Engineer: The target is a DUF3846 domain-containing protein from Corynebacterium: MTIGFLVNPDLTRRKITFELEHANQFLGGATEDRVAVAFQEDGSAYAALFNPDARAEGAEPNPVASLARNTADTGNSAFLQDPIRAISGSVIFVGAEGDDITDDIVEGVENSIRAVLNYREDNPEEYQLWRAAVINTEKQA

The starting design is a 64-residue minibinder: SSLREIEIFLKMVKRGVEGRTRFIIRLIKKAKDKKSLEEIREKAENFIEFLESAAKYLIYMINQ

A model of the two together, with the target as the first chain:
């Protein structure tokens, strides 16, 4: 059993206790994928479990998960800019190797939620264009 | 899509190019071993994919 932090596209979120091999029960689909989404000062990272087929299945873009992936891809945590590698649907944050979520990781994710909310408030047209690009992009990486 | 929407999308792409370029430069400066070089290759491959997909979506927007 693993403690994860489930975050939905509408930014609702909760801790869950689940079996890693059954993550798809929360994510939908038949499989899940894993991406390192942040790096801590000690060189460690935490991970996001997501359904790689969620975009093709019509799921809502997940701005928090997408920001986390973009931070890992670009080192820039303040900007939703890459709709091509965006994540759609629900995401489960876990420790780097499937370890339990920690209070520090939950705090980091809550900070990311706040960043997304501020971005959407300050840049509503950019957010809608990002969202449209995610929905209309043929491929999810 | 309107010209304004296309301009906003291009600004988003520009910021993505700038961010990815700075990140790769930082990784190169910190590179110590073969694992570091493999990470740089991965980020370069991701950068190529980003540019290709961004260009395709731009064409889609122009054609709408």
């Amino acid at each position: 059993m693993t403690i994860g932090f489930l975050v939905n596209p509408d930014l609702t979120r909760r801790k869950i206790t689940f079996e890693l091999e059954h993550a798809n029960q929360f994510l939908g689909g038949a499989t899940e994928d894993r991406v390192a989404v942040a790096f801590q000062e000690d060189g460690s990272a935490y991970a996001a479990l997501f359904n790689p087929d969620a975009r093709a299945e019509g799921a809502e873009p997940n701005p928090v998960a997408s920001l986390a992936r973009n931070t890992a891809d670009t080192g820039n945590s303040a900007f939703l800019q890459d709709p091509i590698r965006a994540i759609s649907g629900s995401v489960i944050f876990v420790g780097a190797e499937g370890d339990d979520i920690t209070d520090d990781i939950v705090e980091g994710v809550e900070n990311s939620i706040r960043a997304v909310l501020n971005y959407r408030e300050d840049n509503p047209e950019e957010y809608q264009l990002w969202r449209a690009a995610v929905i209309n992009t043929e491929k999810q990486a | 899509s309107s010209l304004r929407e296309i301009e906003i999308f291009l600004k988003m792409v520009k910021r993505g190019v700038e961010g990815r370029t700075r990140f790769i430069i930082r990784l190169i400066k910190k590179a110590k071993d073969k694992k570091s070089l493999e990470e740089i290759r991965e980020k370069a491959e991701n950068f190529i994919e980003f540019l290709e997909s961004a260009a395709k979506y731009l064409i889609y927007m122009i054609n709408q």

How does it sit?

Analyst: All structures and binding effects here are model predictions, not experimental findings. On binder helix 1, R4, R15 and R20 form salt bridges with target E125, E126 and D73/D82, respectively, while I8 lies against target L129. Helix 2 stretches from target A72 past I84 to N136.

Engineer: Trial 1 makes E5->W and F23->H. Binder E5 touches target L129, and F23 covers target D73, T74 and G75. What happens?

Analyst: Computed binding goes down, and the binder cannot be placed reliably. Histidine may be too polar to replace the phenyl ring, but either substitution could be responsible.

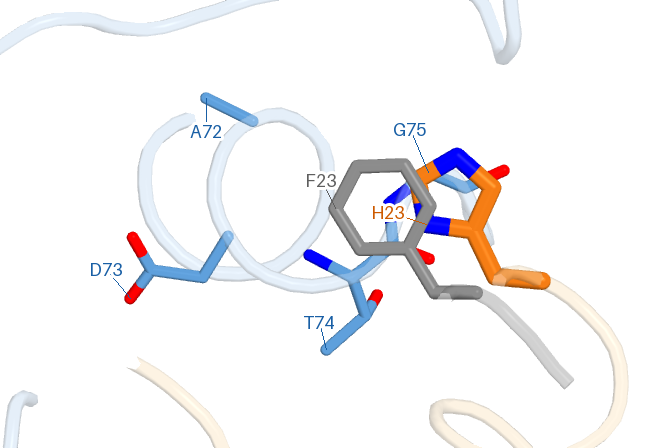
F23->H is shown near target D73, T74 and G75, with the old side chain gray, the new one orange and target residues blue. In every panel, a dashed line is a polar contact in that particular model; the text counts only contacts that most of the models share.

Engineer: Trial 2 tries R15->N and R26->N. R15 pairs with target E126, while R26 grazes target T74 and G75.

Analyst: Predicted binding is weaker, so the start remains the running best. No dependable pose emerges, though short, neutral asparagine presumably forfeits the salt bridge.

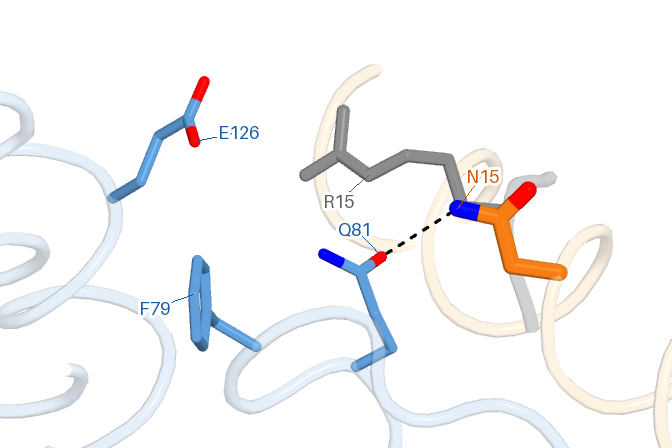
R15->N is shown with target F79, Q81 and E126.

Engineer: Trial 3 combines N46->F and Y57->F. N46 skims target D73 and R85, and Y57 meets target A133 and N136.

Analyst: It outperforms the start in silico and becomes the running best. F46 rests against target D73 and R85, and F57 adds target A132. Binder Y60 gains a hydrogen bond to target N136, though E5 leaves target L129. Fuller nonpolar packing probably helps, with neither substitution isolated.

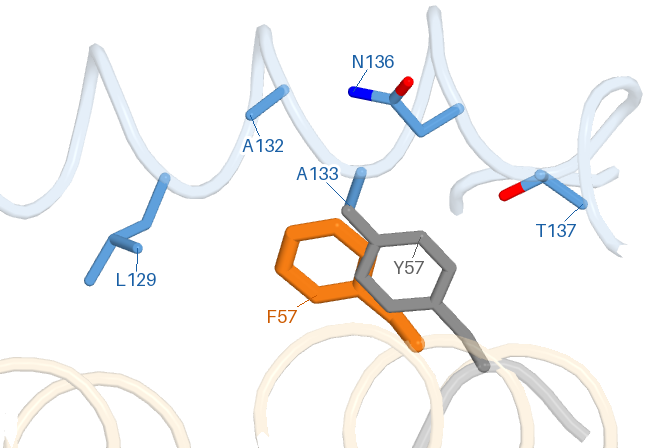
Y57->F is shown beside target A132, A133 and N136.

Engineer: Trial 4 brings I8->M and R22->K. I8 touches target E125, E126 and L129; R22 has no lasting contact.

Analyst: Computed binding goes down sharply. M8 keeps the same neighbours and K22 stays unengaged, so the contacts don't explain the drop.

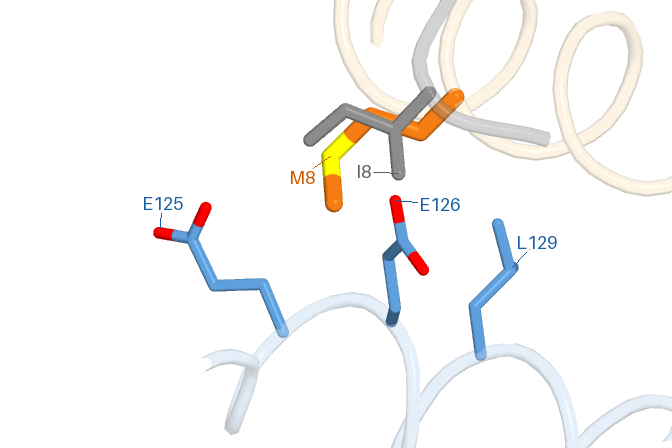
I8->M is shown among target E125, E126 and L129.

Engineer: What about trial 5, M12->Y and Y60->L? M12 currently meets target Q81, E126 and L129, and Y60 hydrogen-bonds to target N136.

Analyst: Predicted binding is much weaker, with no trustworthy pose. Tyrosine may crowd position 12, and leucine's side chain cannot supply the hydrogen bond.

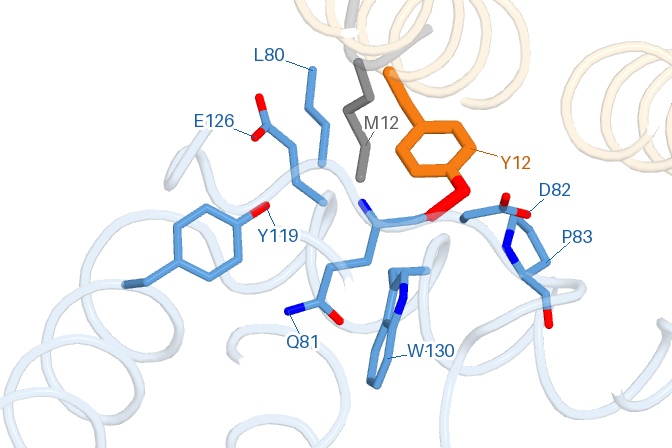
M12->Y is shown with target Q81, E126 and W130.

Engineer: Trial 6 pairs F50->H with Y60->N. F50 lies over target Q81 and D82, and Y60 against target N136.

Analyst: It underperforms the running best in silico by a wide margin. Its placement is uncertain, but both replacements are smaller and more polar, so they may bury less surface.

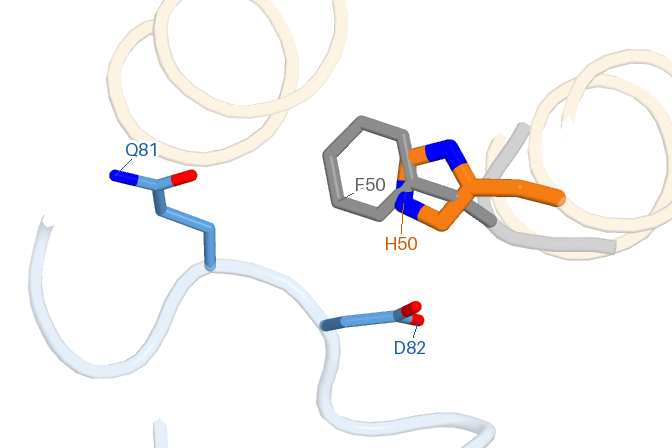
F50->H is shown beside target Q81 and D82.

Engineer: Trial 7 makes F9->W and D33->S. F9 touches target L129, while D33, in a binder loop, has no regular partner.

Analyst: Computed binding goes up greatly, and both substitutions join the running best. W9 spans target L129 and A133, and binder E5 regains target L129. The larger ring plausibly fills this hydrophobic patch better, although S33, still unengaged, could contribute indirectly.

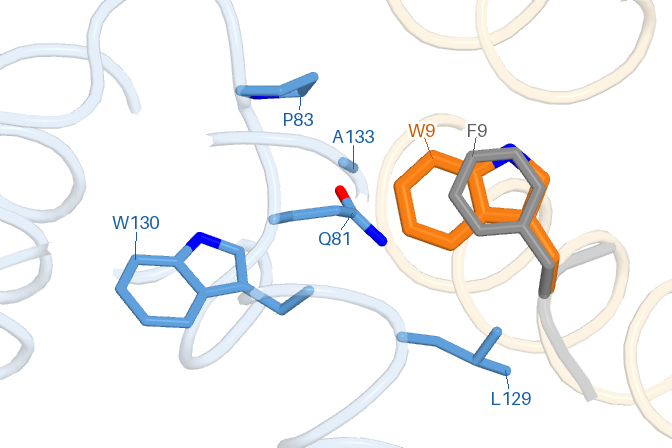
F9->W is shown near target L129, W130 and A133.

Engineer: Trial 8 tries F23->K and Y60->Q. F23 covers target T74 and G75, and Y60 bonds to target N136.

Analyst: Predicted binding is weaker. K23 keeps only target T74, and Q60 scarcely reaches target N136. Flexible polar chains seem to cover these spots less well than rings.

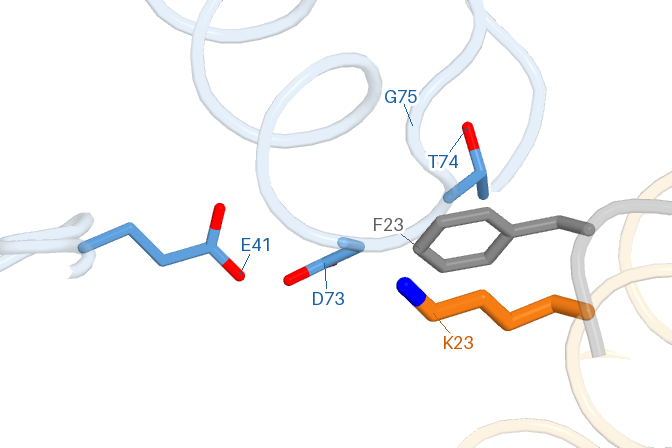
F23->K is shown with target T74 and G75.

Engineer: Trial 9 combines E5->W and M12->H. E5 touches target L129; M12 meets target E126 and hydrogen-bonds through its backbone to target Q81.

Analyst: Computed binding goes down steeply. Yet W5 adds target E125, and H12 hydrogen-bonds to target E126 and the L80 backbone. Burying a polar ring may cost more than those bonds repay, or the bulky tryptophan may be at fault.

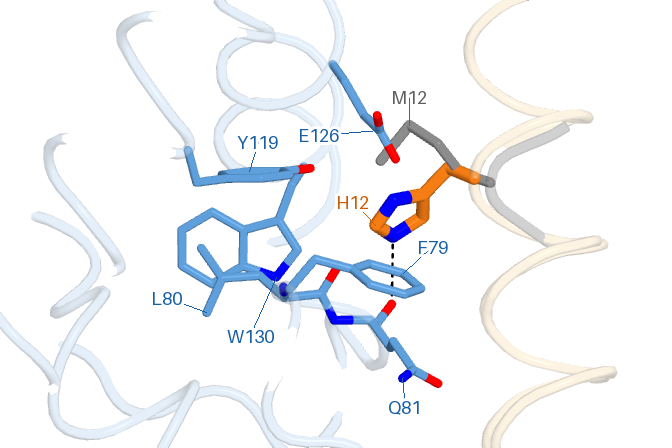
M12->H is shown among target L80, Q81 and E126.

Engineer: In trial 10 the substitutions are R15->P and F46->W. R15 pairs with target E126, and F46 contacts target D73 and R85.

Analyst: Predicted binding is far weaker. The salt bridge disappears, and proline probably distorts helix 1. W46 adds target T74, but binder F23 loses its contacts and K43 its hydrogen bond, which suggests crowding.

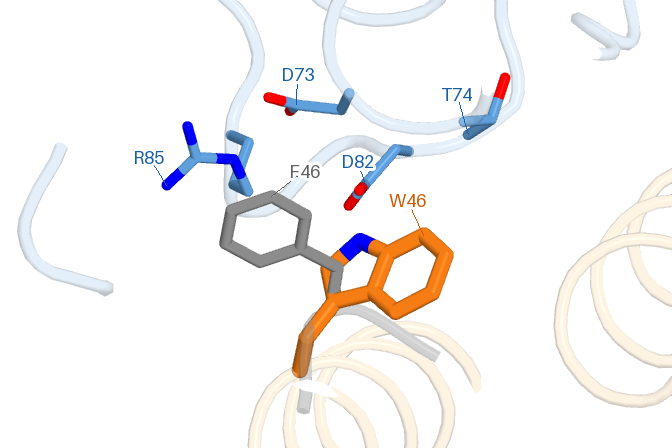
F46->W is shown near target D73, T74 and R85.

Engineer: How does trial 11 fare, with E5->I and R26->Y? E5 leans on target L129, and R26 has no persistent contact.

Analyst: It underperforms in silico. I5 still meets target L129, binder F57 now touches it too, and Y26 finds no partner. These contacts leave the loss unexplained.

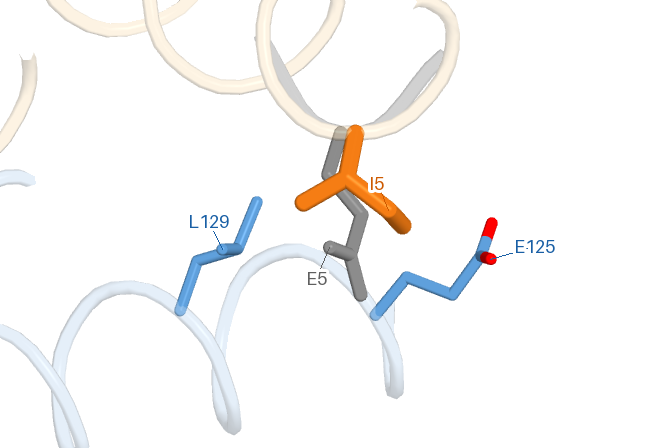
E5->I is shown beside target E125 and L129.

Engineer: Trial 12 makes G19->N and K30->G. Neither original residue consistently touches the target.

Analyst: Computed binding is essentially unchanged, and neither substitution is carried forward. N19 reaches target N76, while G30 remains unengaged. The new contact may be worth little, or glycine may offset it by loosening the helix.

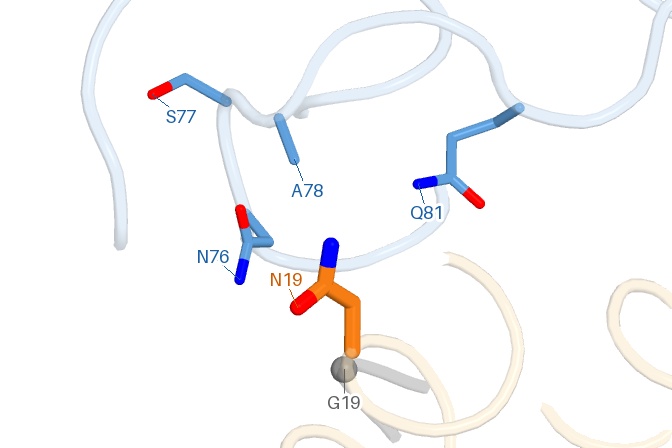
G19->N is shown with target N76, S77 and A78.

Engineer: Trial 13 brings R20->T and F57->Y. R20 touches target T74 and forms a salt bridge with target D82; F57 covers target A132 and A133.

Analyst: Predicted binding is weaker. T20 loses the bridge, Y57 loses target A132, and binder Y60 no longer hydrogen-bonds to target N136. Lost charge pairing and a hydroxyl near the alanines could each contribute.

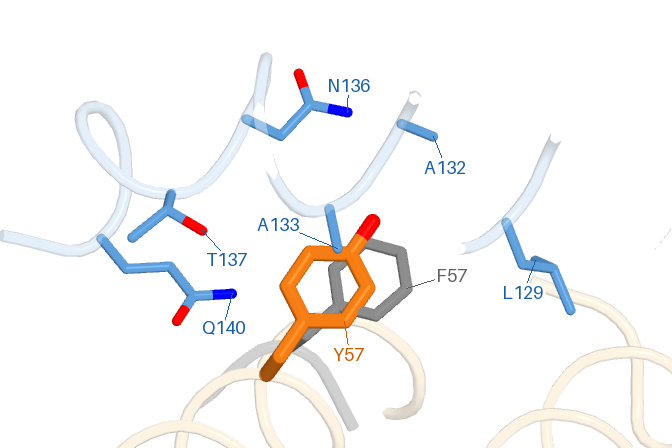
F57->Y is shown near target A132, A133 and N136.

Engineer: Trial 14 tries M12->S and K43->H. M12 engages target Q81 and E126, while K43 touches target D73 and bonds to the target's A72 backbone.

Analyst: Computed binding goes down a long way. S12 retains target E126 without the Q81 bond, and H43 bonds to the target's D73 backbone instead. Both positions may need the reach of a longer chain.

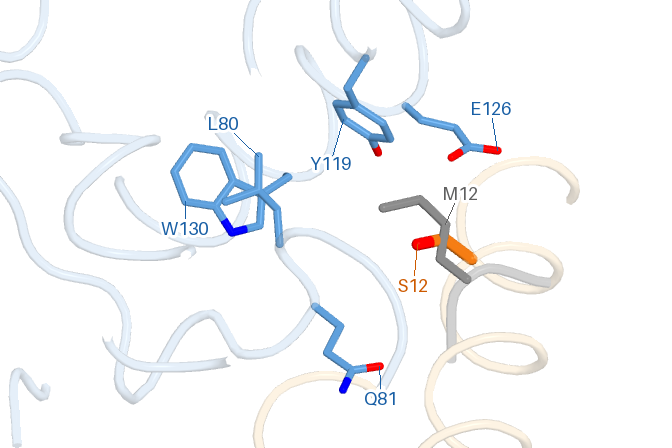
M12->S is shown among target Q81, E126 and W130.

Engineer: Trial 15 pairs W9->Y with F57->Y. W9 lies on target L129 and A133, and F57 on target A132 and A133.

Analyst: This pair underperforms the running best in silico. Y9 only brushes the patch, and Y57 keeps just target A133. Both tyrosines appear to cover this nonpolar surface less fully.

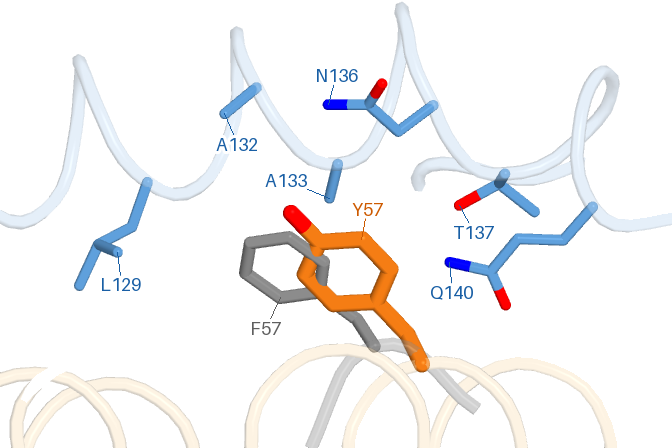
F57->Y is shown with target L129, A132 and A133.

Engineer: And trial 16, W9->K and G19->N? W9 spans target L129 and A133, whereas G19 has no stable partner.

Analyst: Predicted binding is weaker. K9 hardly engages the patch, and N19 again meets target N76. Since G19->N was part of a neutral pair earlier, trading a broad ring for a charged chain is the likelier cause.

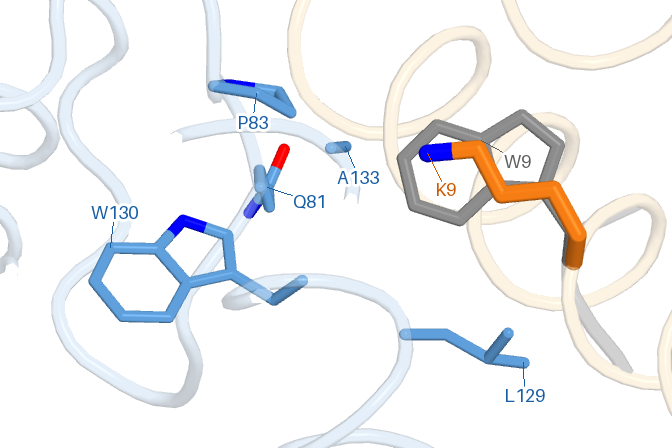
W9->K is shown near target P83, L129 and A133.

Engineer: Trial 17 makes F23->R and F46->D. F23 covers target T74 and G75, and F46 meets target D73 and R85.

Analyst: Computed binding goes down. R23 bonds to the target's A72 backbone, but binder K43 loses its hold there, and D46 only grazes target R85. Aspartate offers little packing surface and may be repelled by target D73.

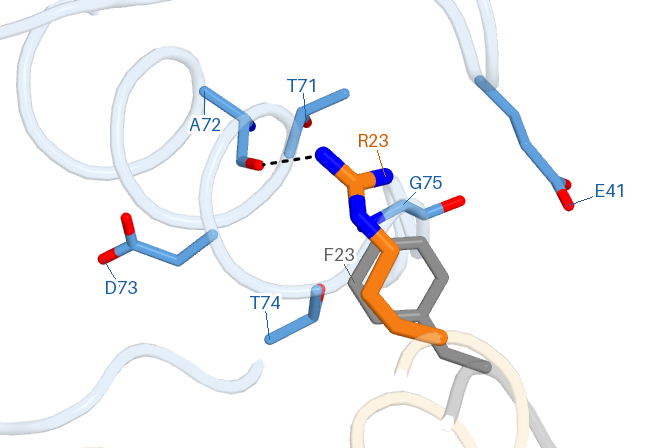
F23->R is shown beside target A72, T74 and G75.

Engineer: Trial 18 combines W9->Y and F46->N. W9 contacts target L129 and A133, and F46 target D73 and R85.

Analyst: It underperforms heavily in silico. Y9 keeps both neighbours here, but N46 has only a faint contact with target R85. Binder E5 and S53 also lose contacts. The drop exceeds that of trial 15, which shares W9->Y, suggesting that the ring at 46 matters.

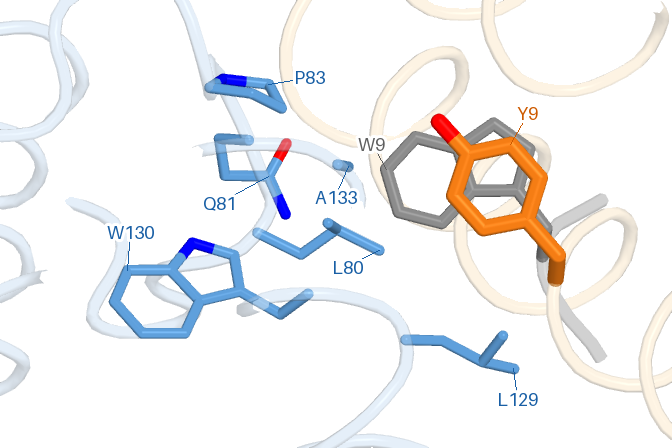
W9->Y is shown with target P83, L129 and A133.

Engineer: Which design comes out best overall?

Analyst: The one from trial 7, carrying F9->W, D33->S, N46->F and Y57->F. Its predicted binding is far stronger than the start's, and its interface is confidently modelled.

Its sequence is: SSLREIEIWLKMVKRGVEGRTRFIIRLIKKAKSKKSLEEIREKAEFFIEFLESAAKFLIYMINQ

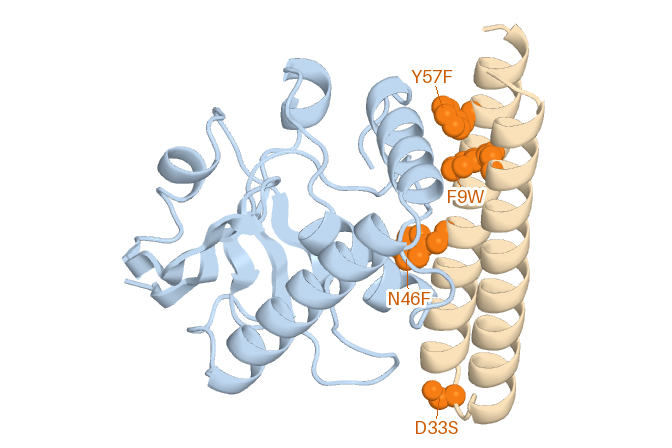
The whole final complex is shown with the target pale blue, the binder pale orange and side chains that differ from the start as orange spheres.

Engineer: So what does this target want from a binder?

Analyst: The predictions favor well-fitted aromatic rings in two regions. On the target helix bearing L129, A132 and A133, they prefer binder W9 and F57, with Y60 hydrogen-bonding to target N136. Across target D73 to R85, they prefer phenylalanine at binder positions 23, 46 and 50. Long basic side chains complete the interface: binder R4, R15 and R20 pair with target E125, E126 and D82, and K43 reaches the target's A72 backbone. Binder E5, I8 and M12 are best retained, and every variant replacing M12 has much weaker predicted binding.

The predictions argue against smaller or more polar replacements for those rings, losing the salt bridges, proline within helix 1, and extra bulk at 46. New hydrogen bonds or contacts alone guarantee nothing. Because the substitutions come in pairs, each single-position preference remains an inference.